# Shaping a minibinder for a DUF3467 protein

A phenylalanine juts from a strand of the target, a DUF3467 domain-containing protein from Chloroflexota, and a 93-residue minibinder gathers hydrophobic side chains around it. Every structure and binding effect described here is a computational prediction, not a measurement.

The target sequence: MPQANPQPTTQINIELPADLEAIYTNFAIITHSASEILIDCARMLPGAPKAKVQTRLVMTPLNAKLLLRALEDNLAKYEARFGEVRVPAETGFEAQDRTIGFKH

The starting binder: SLILKIVMMALKKITKQMVKYAAENDATVFFNPTPWIKIYENSGEDVNQEELMQALRDLLEETKEYAKEEYGADVTVEIIKDGGEYNFIVSKN

Computed backbone of the complex, before any changes:
Amino acid sequence: MPQANPQPTTQINIELPADLEAIYTNFAIITHSASEILIDCARMLPGAPKAKVQTRLVMTPLNAKLLLRALEDNLAKYEARFGEVRVPAETGFEAQDRTIGFKH
Amino acid sequence: SLILKIVMMALKKITKQMVKYAAENDATVFFNPTPWIKIYENSGEDVNQEELMQALRDLLEETKEYAKEEYGADVTVEIIKDGGEYNFIVSKN
């Protein structure tokens, strides 16, 4: 395609606002409607009387699937530099592994 | 340990809320309880890891029972420990 336009139309600029506040998330609820994936994020603290959802992300199911892939890719880069993020046993913390408490 | 009992009472309240979302909204809920568990582990008492692990196993079973009794729901409850980090995950079957 010849470059008749003075500017390409595919360039996107993303800016970080100076007042952007990070939300530390240690509690999340993932659910869906027929058309959307919802991720509700909260910070829960010991000693606080209650916590509330601080943000809700809403995206299409396709965007959620692509977000999942992007997270996997970036975690792989993180692990290459800083070591494996271990997710022990898929069935959770069961009593069958009674030696874990000693080694960790 | 009185400190462990207090910590586990707080975690039990939180897991009940996790069950509510899982049962009522078909949600998958995760929660990092590490700061609560560290209250016990850093308490200055002689930490009994076997007592902690048993309390976590009891919490897992109580959470499943609560889901069945209060919501008629079967839930999967995962308690994940790796190094010094803990995570809970609850979802409806």
């Amino acid at each position: 395609m010849p470059q008749a336009n003075p500017q390409p139309t595919t360039q996107i600029n993303i800016e970080l606002p100076a007042d952007l506040e990070a939300i530390y998330t240690n509690f999340a609820i993932i659910t869906h409607s027929a058309s959307e994936i919802l991720i509700d994020c909260a910070r829960m603290l010991p000693g606080a009387p209650k916590a509330k959802v601080q943000t809700r992300l809403v995206m299409t199911p396709l965007n959620a699937k692509l977000l999942l892939r992007a997270l996997e890719d970036n975690l792989a880069k993180y692990e290459a530099r800083f070591g494996e993020v271990r997710v022990p046993a898929e069935t959770g913390f069961e009593a069958q592994d009674r030696t874990i408490g000693f080694k960790h | 340990s009185l400190i462990l009992k207090i910590v586990m009472m707080a975690l039990k309240k939180i897991t009940k809320q996790m069950v509510k979302y899982a049962a009522e909204n078909d949600a998958t809920v995760f929660f990092n309880p590490t700061p609560w568990i560290k209250i016990y582990e850093n308490s200055g008492e002689d930490v009994n890891q076997e007592e902690l692990m048993q309390a976590l196993r009891d919490l897992l079973e109580e959470t499943k029972e609560y889901a069945k009794e209060e919501y008629g729901a079967d839930v999967t409850v995962e308690i994940i420990k790796d190094g010094g980090e803990y995570n809970f995950i609850v979802s409806k079957n």

That phenylalanine is Phe27. The binder's first strand pairs with the strand carrying it, while the first helix covers the ring. The second helix meets target Met44, Leu45 and Pro46, and the third helix and second strand meet a target loop containing Arg86, Pro88 and Phe93.

Each variant makes substitutions in the incumbent, the best binder so far.

## 1. F30Y + E78N

Does F30Y + E78N compromise binding? No, predicted binding is intact, and the starting design stays. In the first strand, Tyr30 keeps the backbone hydrogen bond and packing with target Ala28 and also reaches Asn26. In the second, position 78 only grazes the target loop with either side chain.

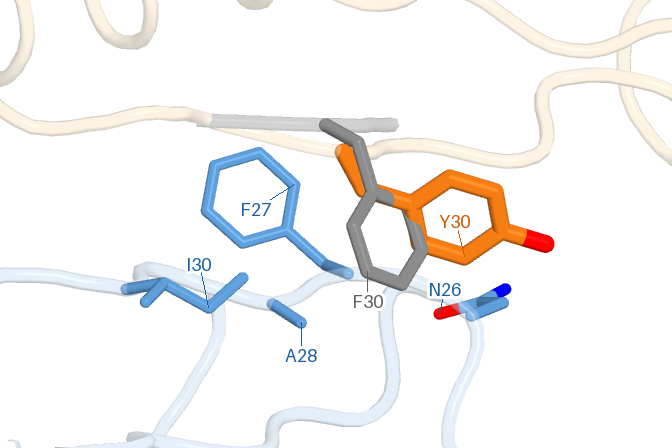
F30Y beside target Asn26, Phe27 and Ala28, with the old side chain gray, the new one orange and target residues blue. Throughout, dashed lines are the polar contacts of just the one model drawn; only those that persist from model to model count as bonds in the text.

## 2. F30W

How does F30W look for binding? Promising: predicted binding improves, making this the incumbent. Where phenylalanine rests on target Ala28, tryptophan spreads from Thr25 to Ala28 and keeps the backbone bond. The broader ring probably covers the strand better, although the pose also shifts, bringing binder Leu60 and Glu61 up to target Asp97.

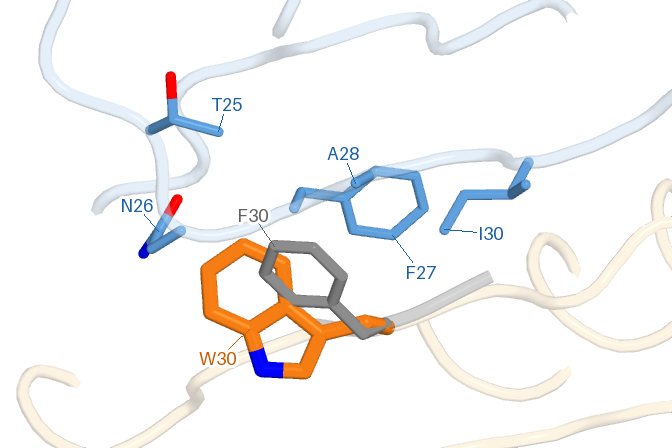
F30W with target Thr25 through Ala28.

## 3. D82T

Is D82T likely to make the binder stickier? Yes, it is predicted to be stickier and becomes the incumbent. In the second strand, Asp82 leans on target Pro88, whereas Thr82 hydrogen-bonds to the backbone of target Arg86. That bond may help, as may a shift that separates binder Glu61 from the like-charged target Asp97.

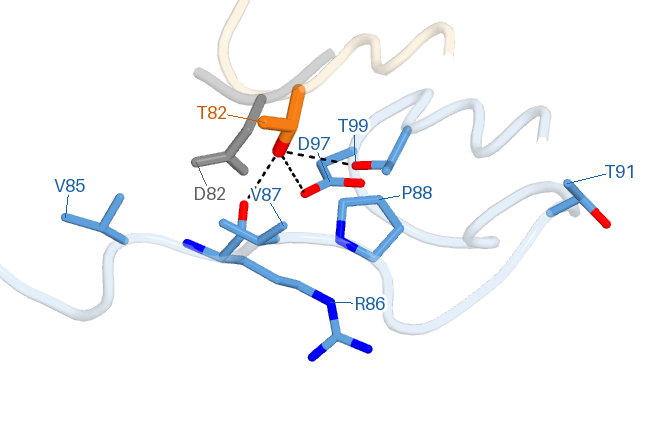
D82T with target Arg86, Val87 and Pro88.

## 4. W30I

Does W30I compromise binding? Yes, modelled binding weakens, so Trp30 stays. Isoleucine preserves the backbone bond to target Ala28 but gives up the packing along Thr25 to Ala28. Its compact, branched shape seems a poor replacement for a flat ring.

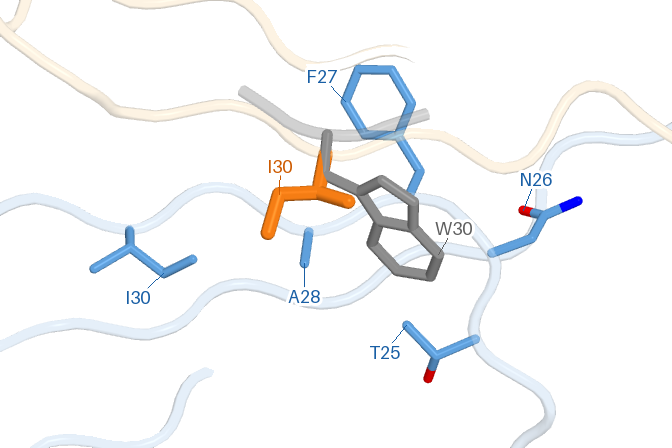
W30I with target Thr25 through Ala28.

## 5. A27V

How does A27V look for binding? Very poor: predicted binding deteriorates sharply. Binder Ala27 sits in a loop, brushing target Ile29, Ile30 and Thr31. Valine may crowd this spot beside the paired strands, but the variant yields no reliable pose to check.

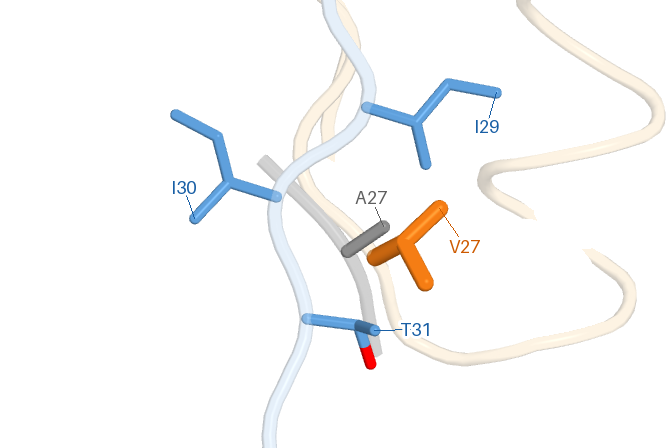
A27V with target Ile29, Ile30 and Thr31.

## 6. W30Q + K64L

Is W30Q + K64L likely to make the binder stickier? No, binding is expected to be unchanged, and neither substitution is kept. Gln30 holds the backbone bond to target Ala28 but loses the ring's packing, while position 64, in the third helix, has no stable contact either way. The contacts don't explain why this loss is tolerated.

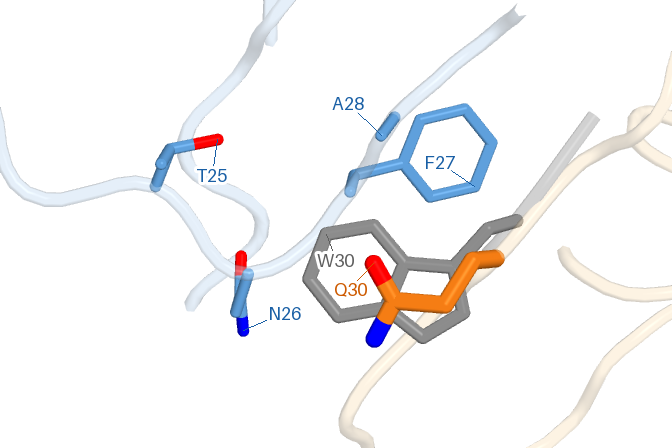
W30Q with target Thr25 through Ala28.

## 7. W30N

Does W30N weaken binding? Yes, computed binding falls. Asparagine retains only the backbone bond to target Ala28. Lost ring packing is a plausible cause, though an incomplete one, since glutamine loses it too and holds level alongside K64L.

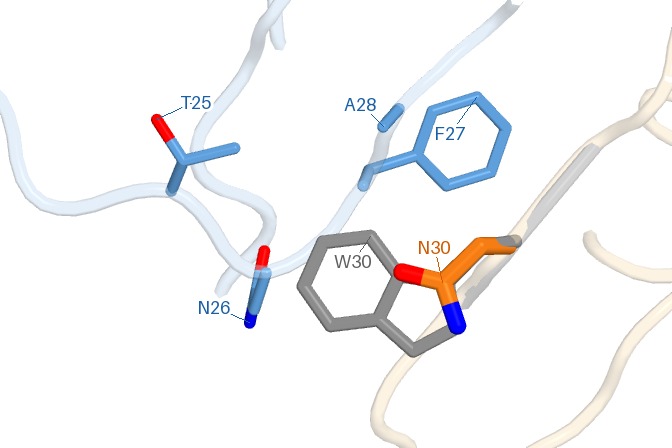
W30N with target Thr25 through Ala28.

## 8. T76S

How does T76S look? Unremarkable, with predicted binding unchanged, so Thr76 stays. Neither side chain at this second-strand position steadily engages the target. A new contact between binder Pro35 and target Leu45 brings no evident benefit.

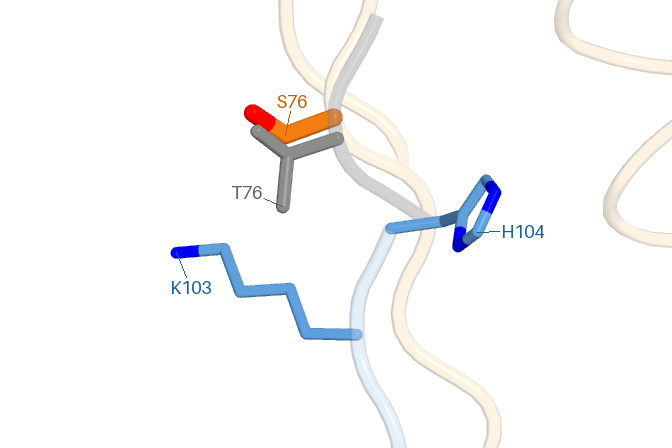
T76S with target Lys103 and His104.

## 9. I14V + M53R

Is I14V + M53R likely to tighten the grip? No, it is predicted to loosen greatly. In the first helix, Val14 still meets target Met44. In the third, Arg53 skims target Phe93, where the incumbent's Met53 has no lasting contact. The pose shifts, perhaps because of lost bulk or added charge, but neither substitution can be singled out.

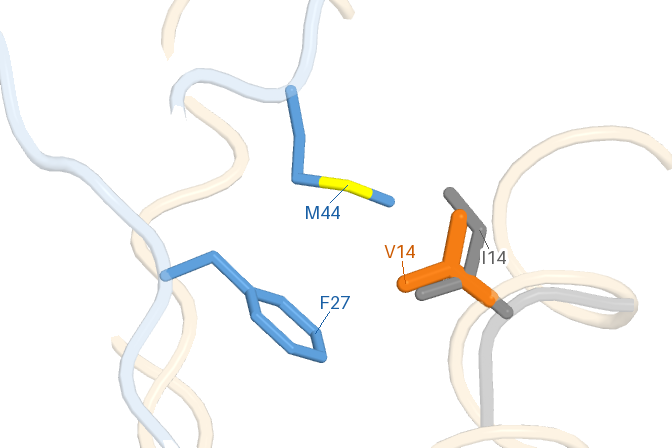
I14V with target Phe27 and Met44.

## 10. W36I

Does W36I compromise binding? Yes, severely, by prediction. Trp36, in the second helix, lies against target Met44, Leu45 and Pro46, and isoleucine holds none of them. Binder Pro35 and Ile39 also let go of target Pro46, suggesting that the large ring anchors this helix.

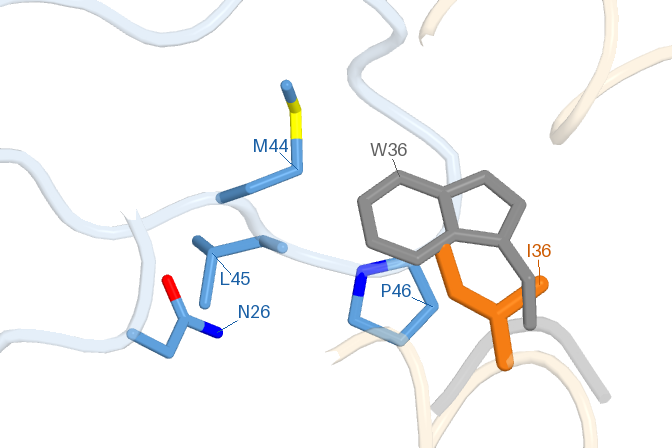
W36I with target Met44, Leu45 and Pro46.

## 11. V75Q

How does V75Q look for binding? Uneventful: modelled binding stays level, and the incumbent stands. The pose shifts, but this second-strand position makes no consistent target contact before or after, which may be why a polar side chain is tolerated.

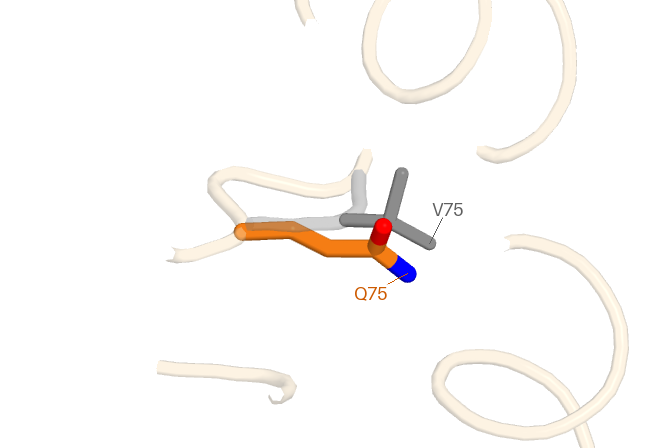
V75Q, with no target residue near enough to draw.

## 12. L56G

Is L56G likely to make the binder stickier? No, it is predicted to be far less sticky. Leu56 touches target Phe93 in the starting design but has no steady contact in the incumbent, nor does glycine. Direct contacts therefore don't explain the drop, though glycine may destabilize the third helix.

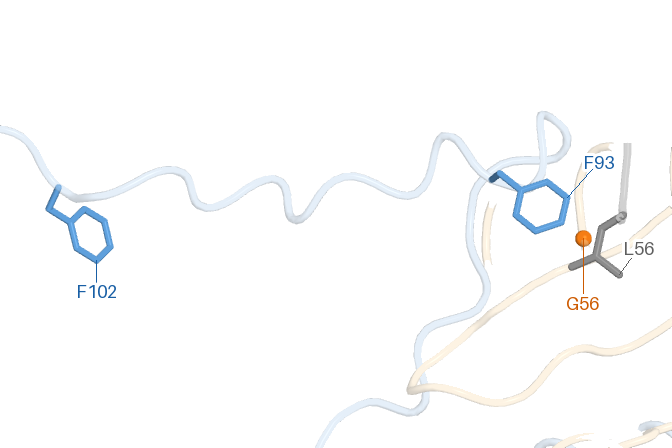
L56G with target Phe93 and Phe102.

## 13. I80P

Does I80P hurt binding? Yes, predicted binding declines. Binder Ile80 rests against target Pro88, and proline forfeits that contact. Its constrained backbone and missing amide hydrogen probably suit the second strand poorly as well.

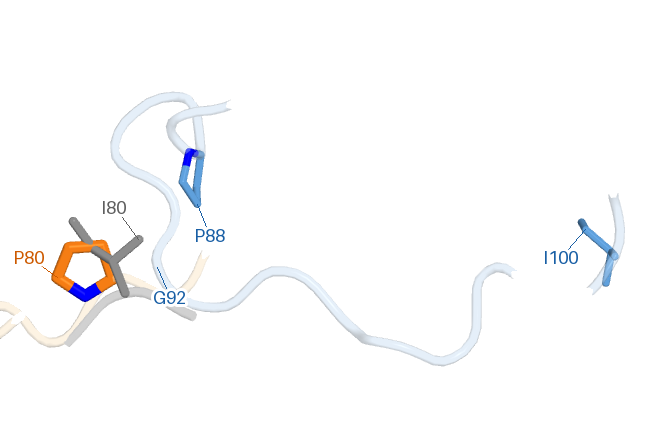
I80P with target Pro88, Gly92 and Ile100.

## 14. W30D

How does W30D look? Very poor: computed binding drops steeply, and no dependable pose emerges. Aspartate removes the ring that covers target Thr25 to Ala28. It fares worse than the similarly sized asparagine, hinting that negative charge is costly here.

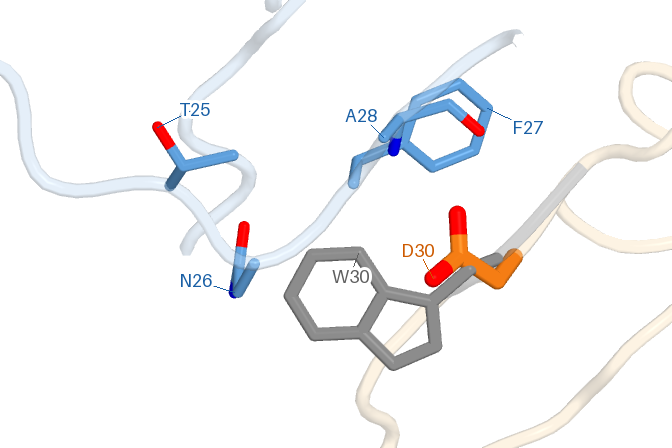
W30D laid onto the earlier design's pose, with target Thr25 through Ala28.

## 15. F31Y + V77S

Is F31Y + V77S likely to make the binder stickier? No, it is expected to be less sticky. In the first strand, Tyr31 keeps target Phe27 and Met44, adding Asn26 and a hydrogen bond to Met44's backbone. However, binder Trp36 loses its packing with target Met44 and Leu45. The hydroxyl may displace that ring, or Ser77, which like valine has no stable target contact, may weaken the second strand.

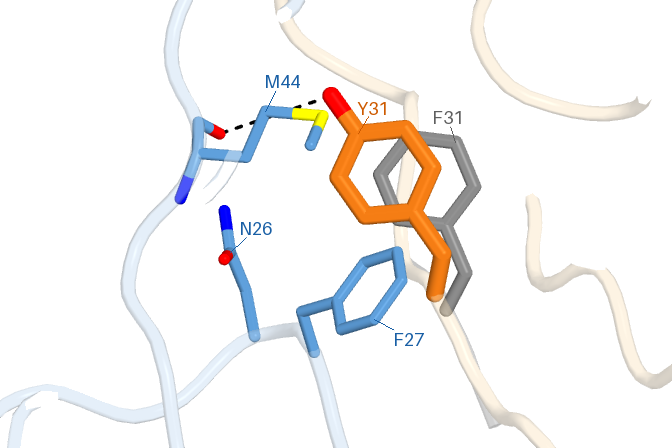
F31Y with target Asn26, Phe27 and Met44.

## 16. L60V + I79G

Does L60V + I79G compromise binding? No, it strengthens predicted binding, and both substitutions join the incumbent. In the second strand, Ile79 only grazes target Ile100, whereas Gly79 forms backbone hydrogen bonds with target Thr91, Gly92 and Phe93. In the third helix, Val60 gains packing against that phenylalanine, and Arg57 bonds to its backbone. Together, the smaller residues seem to make room for the target loop.

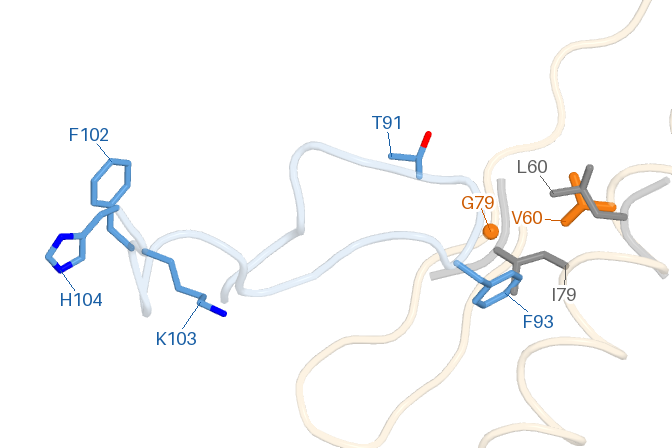
L60V + I79G with target Thr91, Phe93 and Phe102.

## 17. G79S

How does G79S look for binding? Very poor, with a large predicted loss. Ser79 gives up the backbone bonds to the target loop and merely brushes Phe93, and binder Arg57 loses its bond there too. Even a small side chain apparently obstructs the loop's approach.

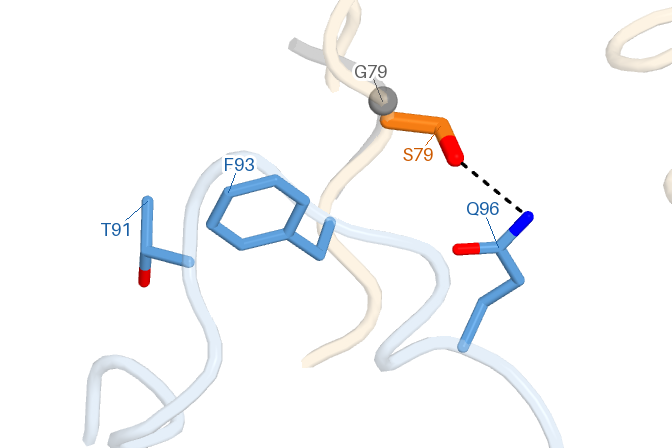
G79S with target Thr91, Phe93 and Gln96.

## 18. F31L

Is F31L likely to improve the grip? No, it is modelled as far weaker. Leu31 still meets target Phe27 and Met44 and adds Asn26, but binder Met18 loses target Phe27, and contacts with target Thr91 and Phe93 thin out. The aromatic ring may organize the surrounding packing in a way leucine cannot.

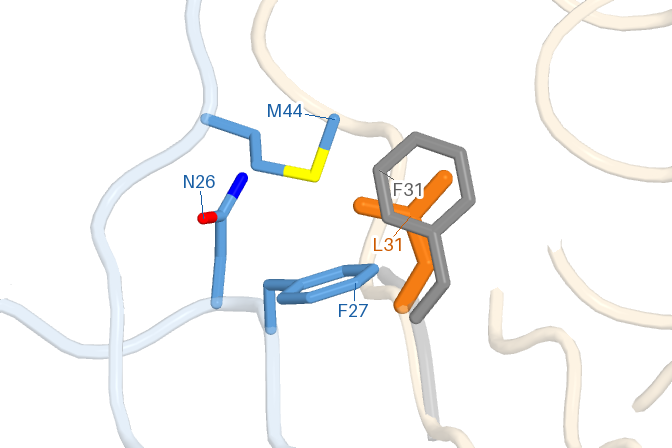
F31L with target Asn26, Phe27 and Met44.

## 19. T82Q

Does T82Q compromise binding? No, predicted binding is intact, though without a gain Thr82 stays. Glutamine keeps the packing against target Arg86 and Pro88 but drops the hydrogen bond to Arg86's backbone, so that bond appears dispensable.

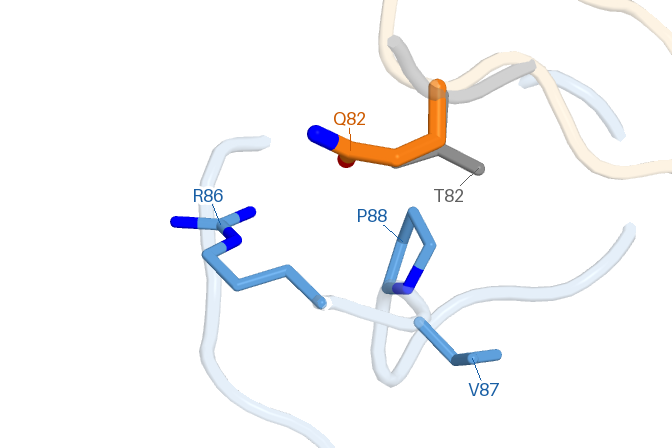
T82Q with target Arg86, Val87 and Pro88.

## What the target wants

The best design is variant 16, which carries F30W + L60V + I79G + D82T. It has a confidently modelled interface and is predicted to bind far better than the start.

Its sequence: SLILKIVMMALKKITKQMVKYAAENDATVWFNPTPWIKIYENSGEDVNQEELMQALRDLVEETKEYAKEEYGADVTVEGIKTGGEYNFIVSKN

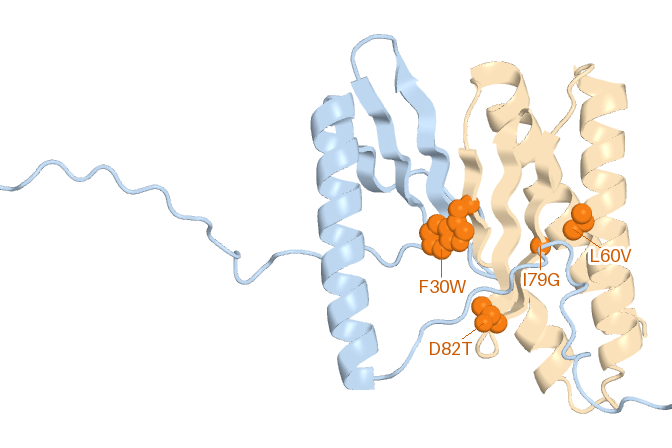
The final complex, with the target pale blue, the binder pale orange and side chains that differ from the start as orange spheres.

The predictions favor a binder strand paired with target Asn26, Ala28 and Ile30, supported by aromatic side chains. Binder Trp30 lies across that strand, Phe31 meets target Phe27 and Met44, and Trp36 covers target Met44 to Pro46. Binder Ile14, Met18 and Val29 complete the hydrophobic patch around target Phe27.

At the target loop bearing Phe93, they favor glycine at binder position 79, allowing backbone pairing, with binder Met53, Leu56 and Val60 surrounding the ring. Binder Ile80 and a neutral threonine or glutamine at position 82 suit the stretch around target Pro88.

The predictions disfavor aliphatic replacements for the binder's aromatics at 30, 31 and 36, asparagine or especially aspartate at 30, valine at 27, glycine at 56, a side chain at 79 and proline at 80.